Designing an antibody Fv against BolA-like protein 3

How does an antibody hold a surface that mixes exposed backbone, greasy side chains and scattered charges? Each wants a different partner, and each is already in contact with water. That is the problem posed by this site on BolA-like protein 3 from Panagrolaimidae, where strands lie beside helices. Every structure and outcome here is a computed prediction, and none has been tested by experiment.

The target, possibly one domain of the protein: MGPPTTTLAEKHIVSKLKEAFKKAKIVEAEDISGGCGSMYKVRVEAPEFSGKLKVQQHKMVTDCLKEDIKNWHGIVIETKAV

The starting Fv: VH: QVQLQESGPGLVKPSETLSLTCTVSGGSISTSLRPWGWIRQPPGKGLEWIGSIYSEGITNYNPSLKSRVTISVDTSKNQFSLKMNSMTAADTAVYYCARETLIVFFGFGPSLSSIFDYWGQGTLVTVSS VL: QSALTQPPSVSGAPGQRVAISCTGSSADLLKKNPVHWYQQLPRTAPKLLIYGTSMRLSGVPDRFSGSQSGTSASLVITGLQPEDEADYFCQSYDQSLEAAVFGTGTKVTVL

Backbone model:
Amino acid sequence: MGPPTTTLAEKHIVSKLKEAFKKAKIVEAEDISGGCGSMYKVRVEAPEFSGKLKVQQHKMVTDCLKEDIKNWHGIVIETKAV
Amino acid sequence: QVQLQESGPGLVKPSETLSLTCTVSGGSISTSLRPWGWIRQPPGKGLEWIGSIYSEGITNYNPSLKSRVTISVDTSKNQFSLKMNSMTAADTAVYYCARETLIVFFGFGPSLSSIFDYWGQGTLVTVSS
Amino acid sequence: QSALTQPPSVSGAPGQRVAISCTGSSADLLKKNPVHWYQQLPRTAPKLLIYGTSMRLSGVPDRFSGSQSGTSASLVITGLQPEDEADYFCQSYDQSLEAAVFGTGTKVTVL
């Protein structure tokens, strides 16, 4: 289920991203598969991305979530250096 | 829903610069952390990605066109623009702006890809003396 | 030379099944990168139909399906309808160029 309730899976993803990107200003996660848990959108705005190409920023996110993605079809990753 | 509309001149003289603008409505460039793209199609032919831009100004260009292309964004007007220098007859095409989404797919191991899920109607640009 | 090659045309009668192939110019392109499919009706912009090999967008009829194996991908239309007459493009992503790449296009004719 998407908004208005945050699922346990979404909370878990946010917690892992916040631990990896401790200086992040924004960390968000959303199940975009209609509640099936197979597609997620994540948003991370963090200074840790400074000086990195977008593909490098996205790899940092997927590396953080490598155990979680084993059962997913895909992920939409939105990142910004702040 | 998100709508995109191209605007600009339909006729450009050889060696001159093309300038096109895409106006986005039903969505916000400044709050979207996704790229926005330009794609062209010569009459009767296939599609060629030109380049893309993020709201913070980060660009990515087709290597074959990079030397003569500049893409810019104006978040206050909810617009992004294409400039292409040194136009020739080979650049005659319908020019589209499109919303781009980057997705990492896991079916083949992690693999980054892009899709273009909303397109403008396109504008024909003819390069002629 | 296009990175993705499609047959120039395919045809079928109403109700029939047609298949459109999409083959990568390098052996590894489609072994590692998913294919997306677009429909372009006459004098209109392309419209995304299928992404990530087989994921249909909302509103796309289930008679459209996609698959990918080895060095190629396929779009299949079952129960062919007159309104399916259009150009169809496959599209993928070249990691080394960091660039979207489009197939050569296939015209589907409904007889």

Binder residues carry H: for the heavy chain or L: for the light chain. Target residues have no prefix, so H58 is a target histidine. Numbering runs sequentially along each chain and follows no antibody scheme.

At the start, CDR-H3 runs along the target's H73 to V76, CDR-H1 lies against the strand residues R43, E45, E78 and K80, and CDR-H2 meets K54 on a helix. Each mutant is made from the running best, initially this design, and compared with it.

1. H:I103 in CDR-H3 rests against V76. True or false: H:I103Y makes the Fv a weaker predicted binder? Prediction: true, and by a large margin. The tyrosine keeps V76 and reaches M39, so lost contact is not the explanation. A compact, β-branched side chain may fit beside this strand better than a long aromatic one.

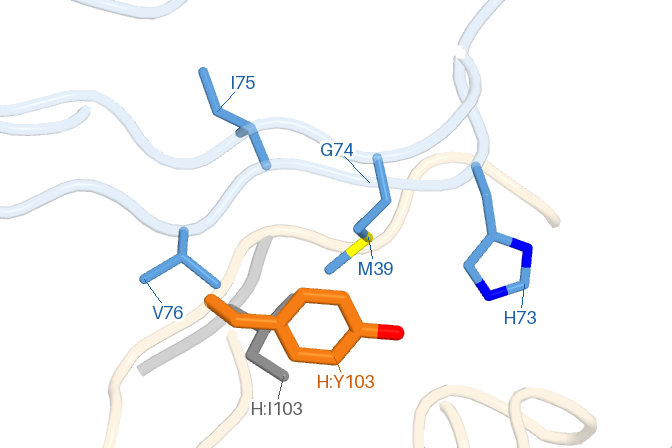
H:I103Y beside M39 and H73 to V76, with the old side chain gray, the new one orange and the target's residues blue. Only one of the repeated predictions is pictured each time, with dashes for its possible hydrogen bonds; the text goes by what most predictions agree on, which may be fewer bonds.

2. H:E56 in CDR-H2 forms a salt bridge with K54. Does H:E56R reduce the predicted affinity? Prediction: yes, sharply. The arginine only grazes K80, the bridge is gone, and H:I58 also leaves K54. Putting a positive charge opposite a lysine probably turns attraction into repulsion.

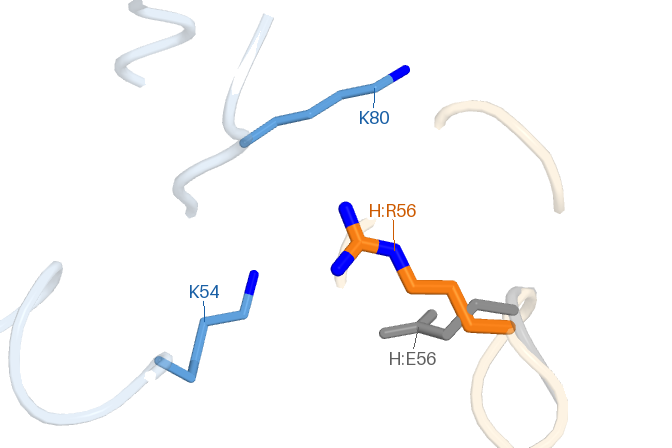
H:E56R with K54 and K80, the old binder laid onto the new pose.

3. In CDR-H3, H:V104 touches T62 and I75, while H:F106 covers I69 and W72 to I75. If the running best acquires H:V104Y/H:F106L, which way does modelled binding move? Prediction: it stays about flat, and the pair is not kept. The tyrosine hydrogen-bonds to H58 and meets I77, while the leucine keeps most of the old ring's neighbours. Both positions retain their backbone hydrogen bonds, to I75 and H73 respectively, which may explain the tolerance.

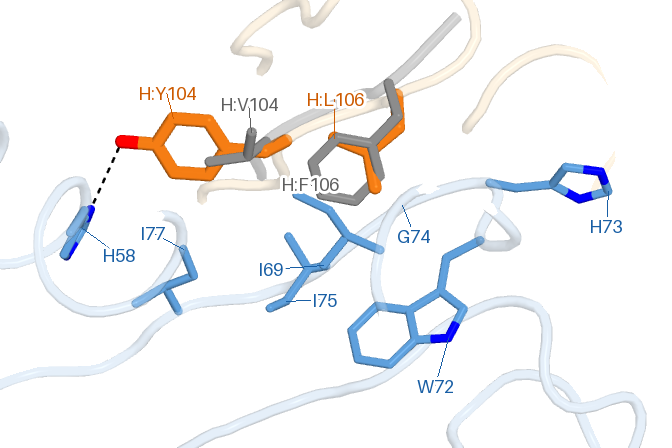
H:V104Y/H:F106L among H58, I69, W72 to I75, and I77.

4. H:F105 in CDR-H3 only brushes H73 and G74. Does the H:F105H mutant lose predicted affinity? Prediction: yes, a great deal. The mutant has no reliably modelled placement on the target, so we cannot say what the histidine touches. Perhaps the phenylalanine supports the loop in a way that a smaller, polar ring cannot.

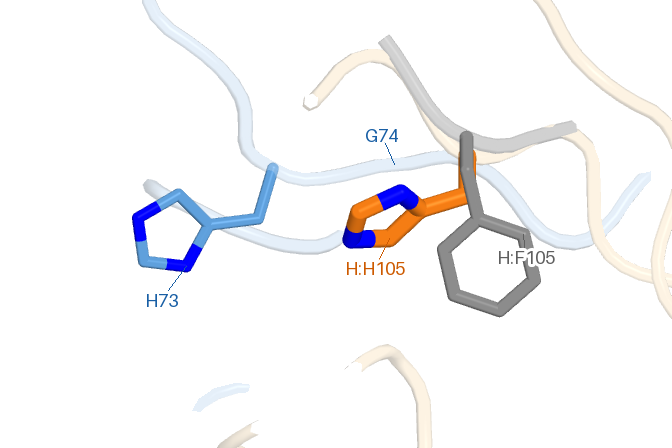
H:F105H with H73 and G74.

5. Take H:F105 again, with its light touch on H73 and G74. Would H:F105V be expected to tighten or loosen the grip? Prediction: loosen it greatly. Valine does settle against H73, though H:I58 loses K54 elsewhere. Since valine is also hydrophobic, greasiness alone seems insufficient, and the size or shape of the phenyl ring may matter.

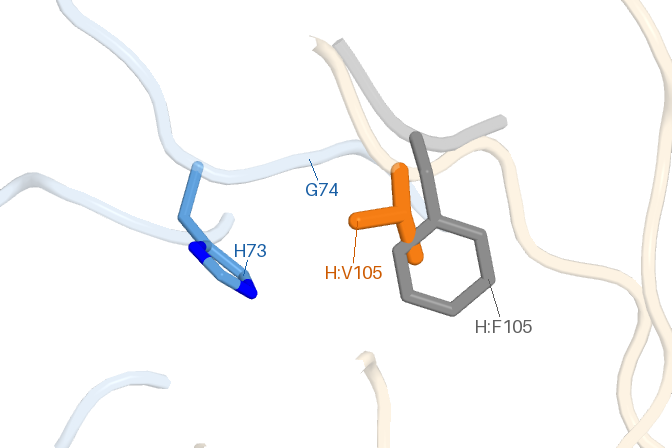
H:F105V with H73 and G74.

6. H:Y54 in CDR-H2 lies against K54. True or false: H:Y54D weakens predicted binding? Prediction: true, it becomes weaker. An acid near a lysine sounds attractive, but the aspartate finds no lasting partner and H:I58 loses K54 too. It is probably too short to replace a ring lying along the lysine's hydrocarbon stem.

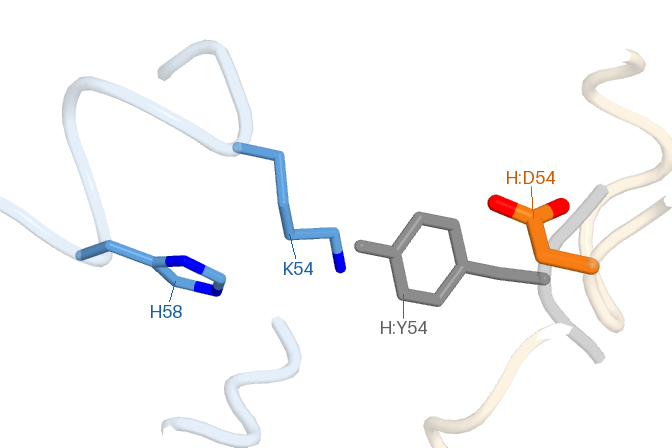
H:Y54D with K54 and H58.

7. H:L102 in CDR-H3 leans on H58. Does H:L102I reduce the modelled affinity? Prediction: no, it raises it, and this mutant becomes the running best. Isoleucine keeps H58 and gains a backbone hydrogen bond with I77. Elsewhere H:V104 reaches I77, H:F105 closes on H73, and H:R34 forms a salt bridge with E78, although that bridge also appears in several unsuccessful mutants. β-branched residues favor an extended backbone, which plausibly helps the loop pair with the target's strand.

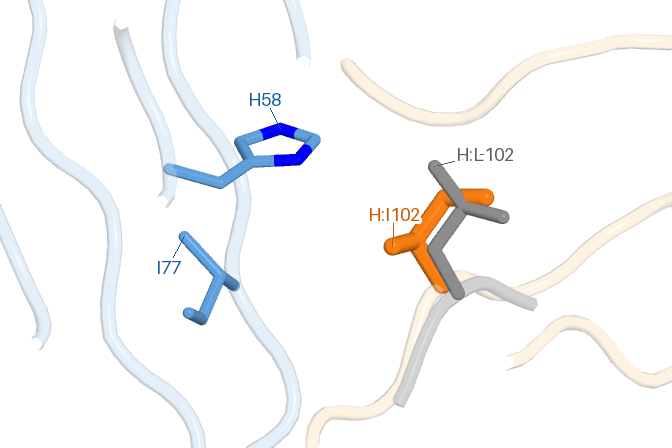
H:L102I with H58 and I77.

8. L:M55 in CDR-L2 now sits against H73. If the running best acquires L:M55L, where does predicted binding go? Prediction: probably nowhere, so methionine stays. Leucine just skims M39 and H73, and H:F105 slips away from H73. These side-chain contacts appear to contribute little.

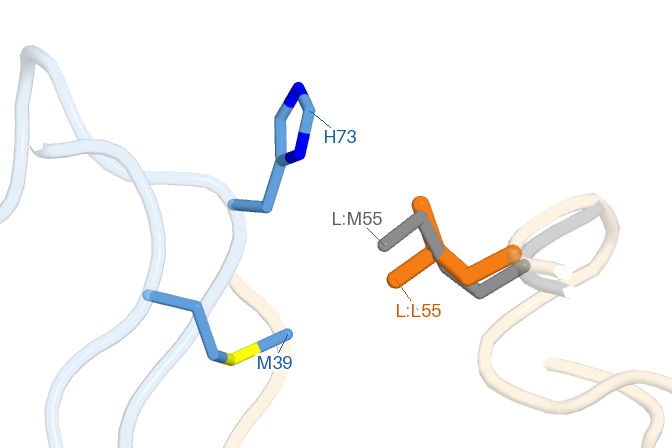
L:M55L with M39 and H73.

9. H:R34 in CDR-H1 pairs with E78 but also lies near the positive K41. Does the H:R34D mutant lose modelled affinity? Prediction: yes, heavily. The aspartate sits close to E78, so a salt bridge gives way to a meeting of negative charges. Suiting E78 evidently matters more here than relieving the repulsion from K41.

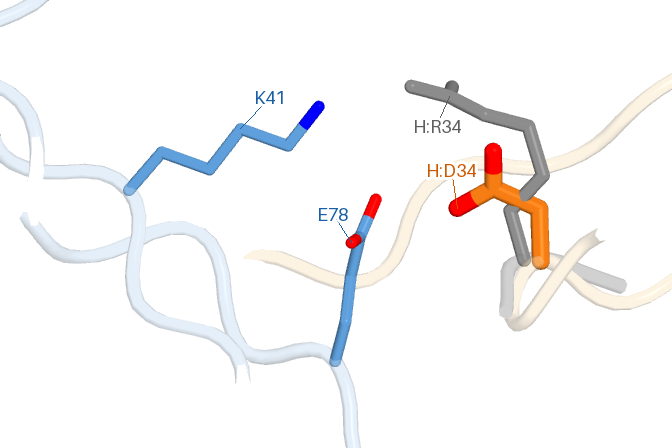
H:R34D with K41 and E78.

10. H:Y54 still lies against K54, now in a design carrying H:L102I. Would H:Y54D tighten or loosen the modelled grip in this setting? Prediction: loosen it, this time greatly. Again the aspartate has no steady partner and H:I58 leaves K54. In addition, H:I102 loses its backbone bond to I77 and H:V104 loses its contact there, suggesting that CDR-H2 helps keep CDR-H3 seated.

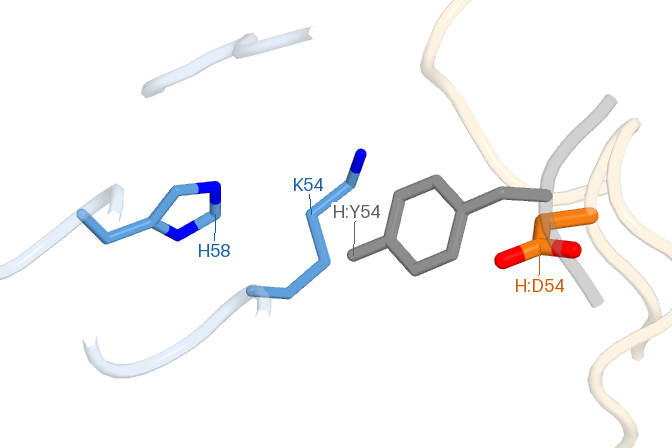
H:Y54D in the H:L102I background, with K54 and H58.

11. Stay with H:Y54 and its contact with K54. True or false: H:Y54F makes a weaker predicted binder? Prediction: true, it is weaker. Phenylalanine still lies against K54, and L:Y51 even gains a contact with M39. The missing hydroxyl seems to matter, but the contacts do not show why.

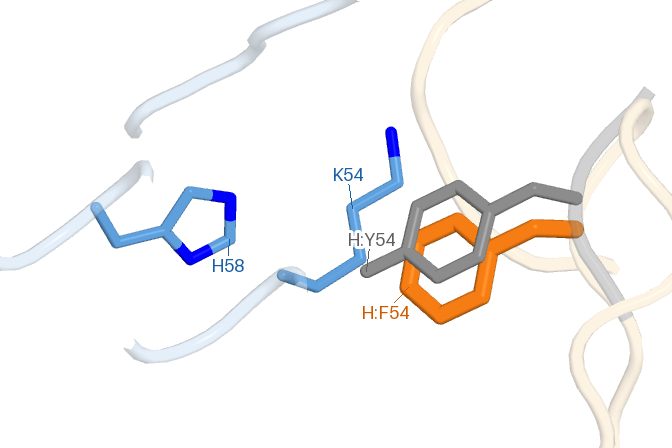
H:Y54F with K54 and H58.

12. H:G109 in CDR-H3 has no regular contact with the target. Does H:G109D reduce the predicted affinity? Prediction: yes, it does. The aspartate makes no regular contact either, so the interface offers no explanation. Glycine can adopt backbone angles that strain other residues, and the loop may need that freedom.

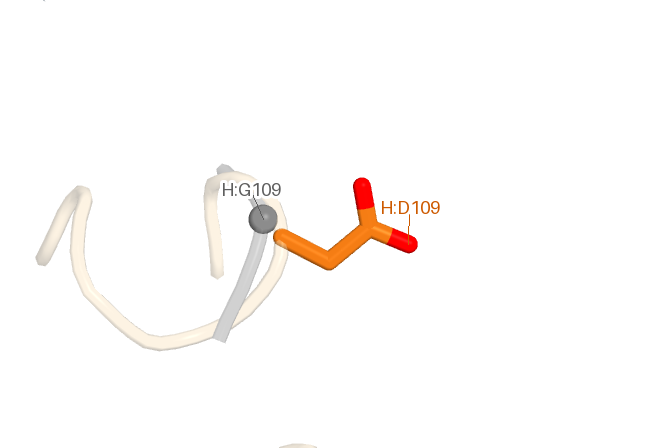
H:G109D, with no target residue near enough to be drawn.

13. L:G52 in CDR-L2 is in faint contact with H73. If the running best acquires L:G52N, which direction does computed binding take? Prediction: steeply downward. Asparagine finds no steady partner, H:I102 loses its backbone bond to I77, and H:V104 parts from T62 and I77. A side chain here may crowd the interface and shift CDR-H3.

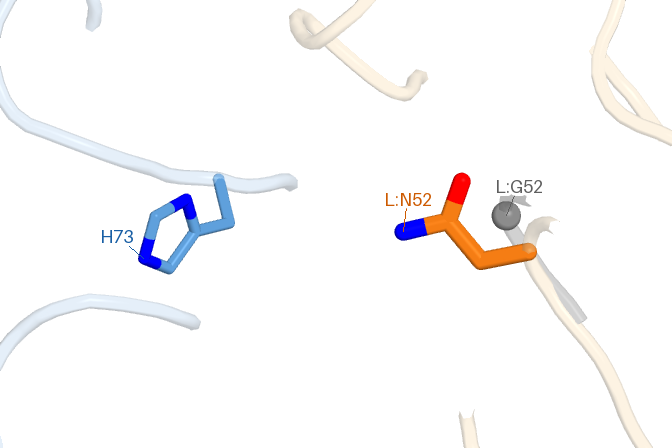
L:G52N with H73.

14. Return to H:E56 and its salt bridge with K54. Does the H:E56D mutant lose predicted affinity? Prediction: yes, affinity is lost. The bridge survives, but H:I102 loses both H58 and its backbone bond to I77, and H:V104 loses T62. The shorter acid may reach the lysine only by pulling the binder out of position, so length appears to count along with charge.

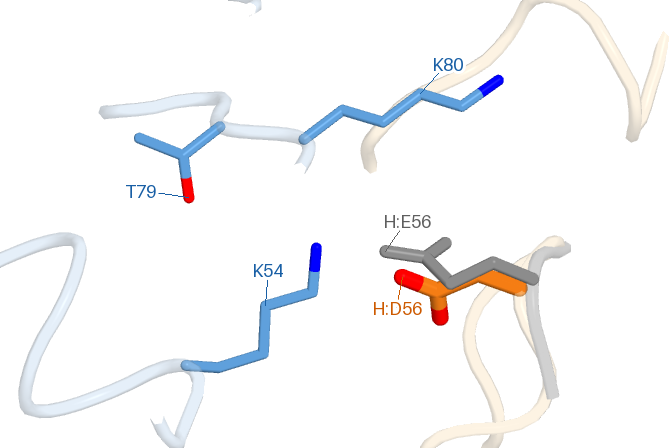
H:E56D with K54, T79 and K80.

15. H:P110 in CDR-H3 makes no consistent contact with the target. Would H:P110Y be expected to tighten or loosen the grip? Prediction: tighten it, and this mutant becomes the running best. The tyrosine lies against K59 and T62 on the helical side of the site, while H:V104 gives up T62. The likely benefit is that an idle position now covers target surface, though removing proline's backbone constraint could also help.

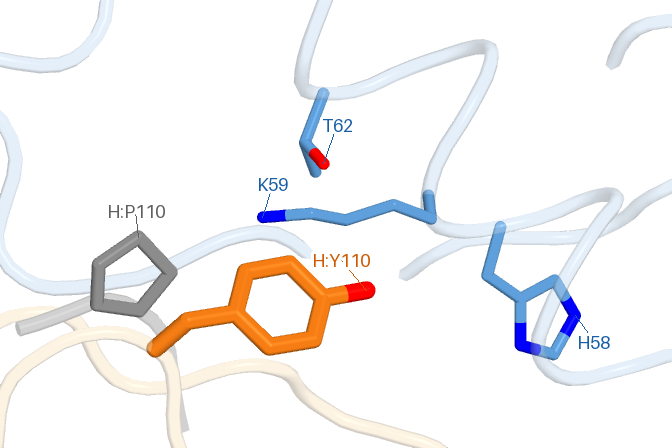
H:P110Y with H58, K59 and T62.

16. H:S32 in CDR-H1 has no steady target partner, and H:F105 rests against H73. True or false: H:S32A/H:F105K weakens modelled binding? Prediction: true, severely. Alanine also lacks a partner, and lysine only brushes H73 and G74. We cannot separate the two changes, but the earlier losses with histidine and valine make the removal of H:F105 the likelier cause.

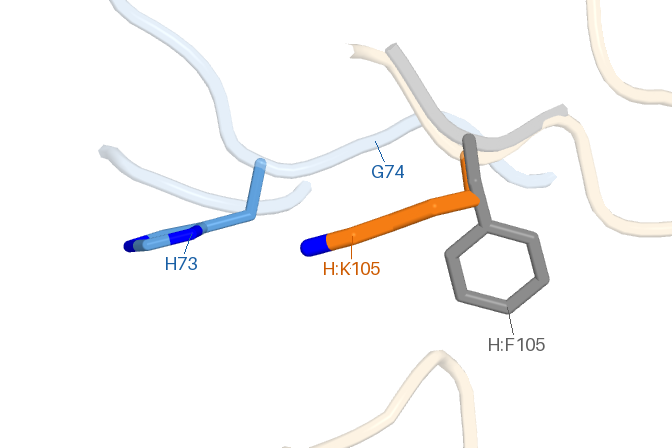
The H:F105K change with H73 and G74.

17. H:R34 bridges to E78 while lying near K41. H:F106 covers I69, W72, G74 and I75, with a backbone bond to H73. Does H:R34K/H:F106S reduce the predicted affinity? Prediction: no, it raises it, and the pair joins the running best. Lysine keeps the E78 bridge without the close approach to K41. Serine retains I69 and the H73 bond, and adds a hydrogen bond to the backbone of W72. H:Y110 moves from K59 and T62 to K66, I69 and K70, and H:L112 reaches H58. Less repulsion or more room for H:Y110 could explain the gain, but neither change is tried alone.

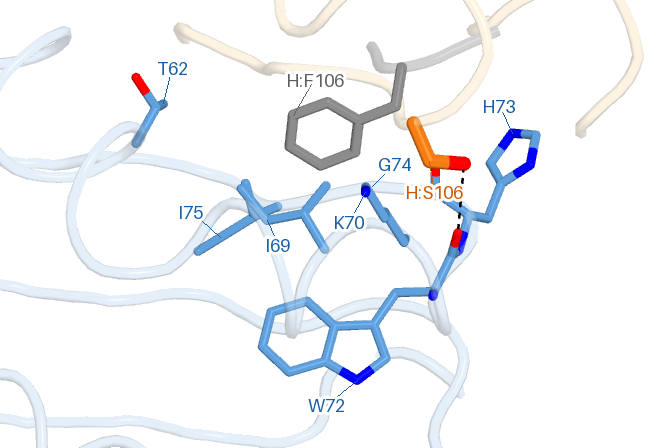
The H:F106S change with T62, I69, K70 and W72 to I75.

18. In CDR-H3, H:Y110 lies against K66, I69 and K70 and hydrogen-bonds to the K66 backbone, while H:L112 touches H58. If the running best acquires H:Y110I/H:L112Y, which way does predicted binding move? Prediction: it stays about level, and the pair is not kept. Isoleucine retains only I69. The new tyrosine covers H58 and T62 and hydrogen-bonds to T62 and the backbone of H58 and K59. A gain at one position may offset a loss at the other.

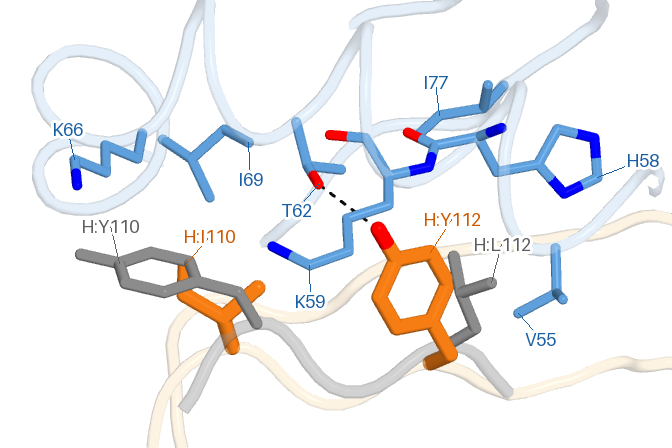
H:Y110I/H:L112Y with H58, K59, T62, K66 and I69.

The best design overall is therefore mutant 17, carrying H:R34K/H:L102I/H:F106S/H:P110Y. It is predicted to bind far better than the start, and its interface is modelled with confidence.

Its sequence: VH: QVQLQESGPGLVKPSETLSLTCTVSGGSISTSLKPWGWIRQPPGKGLEWIGSIYSEGITNYNPSLKSRVTISVDTSKNQFSLKMNSMTAADTAVYYCARETIIVFSGFGYSLSSIFDYWGQGTLVTVSS VL: QSALTQPPSVSGAPGQRVAISCTGSSADLLKKNPVHWYQQLPRTAPKLLIYGTSMRLSGVPDRFSGSQSGTSASLVITGLQPEDEADYFCQSYDQSLEAAVFGTGTKVTVL

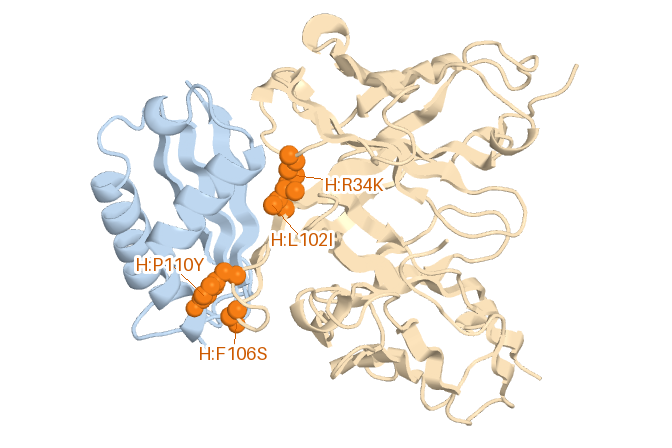
The whole final complex, with the target pale blue, the binder pale orange and the side chains that differ from the start as orange spheres.

So what does this target want? The predictions favor a CDR-H3 that pairs its backbone with the target's, through H:I102 to I77, H:V104 to I75 and H:S106 to H73. Isoleucine suits H:102 and H:103, and H:105 does best as phenylalanine despite its modest contact. H:106 need not be aromatic, and serine is favored there in combination with H:K34. Toward the helices, the predictions favor a tyrosine at H:110, with one at H:112 a roughly equal alternative when H:110 is isoleucine.

Around that core, they favor a positive side chain at H:34 facing E78, and both tyrosine at H:54 and full-length glutamate at H:56 beside K54. H:L33 and H:I58 also line the interface, but their preferences are untested.

They disfavor reversing either salt-bridging charge, putting tyrosine at H:103, and replacing the glycines at H:109 and L:52, at least with the polar residues tried. A residue that hardly touches the target is not necessarily free to change, and a new contact is worth little if the backbone pairing slips.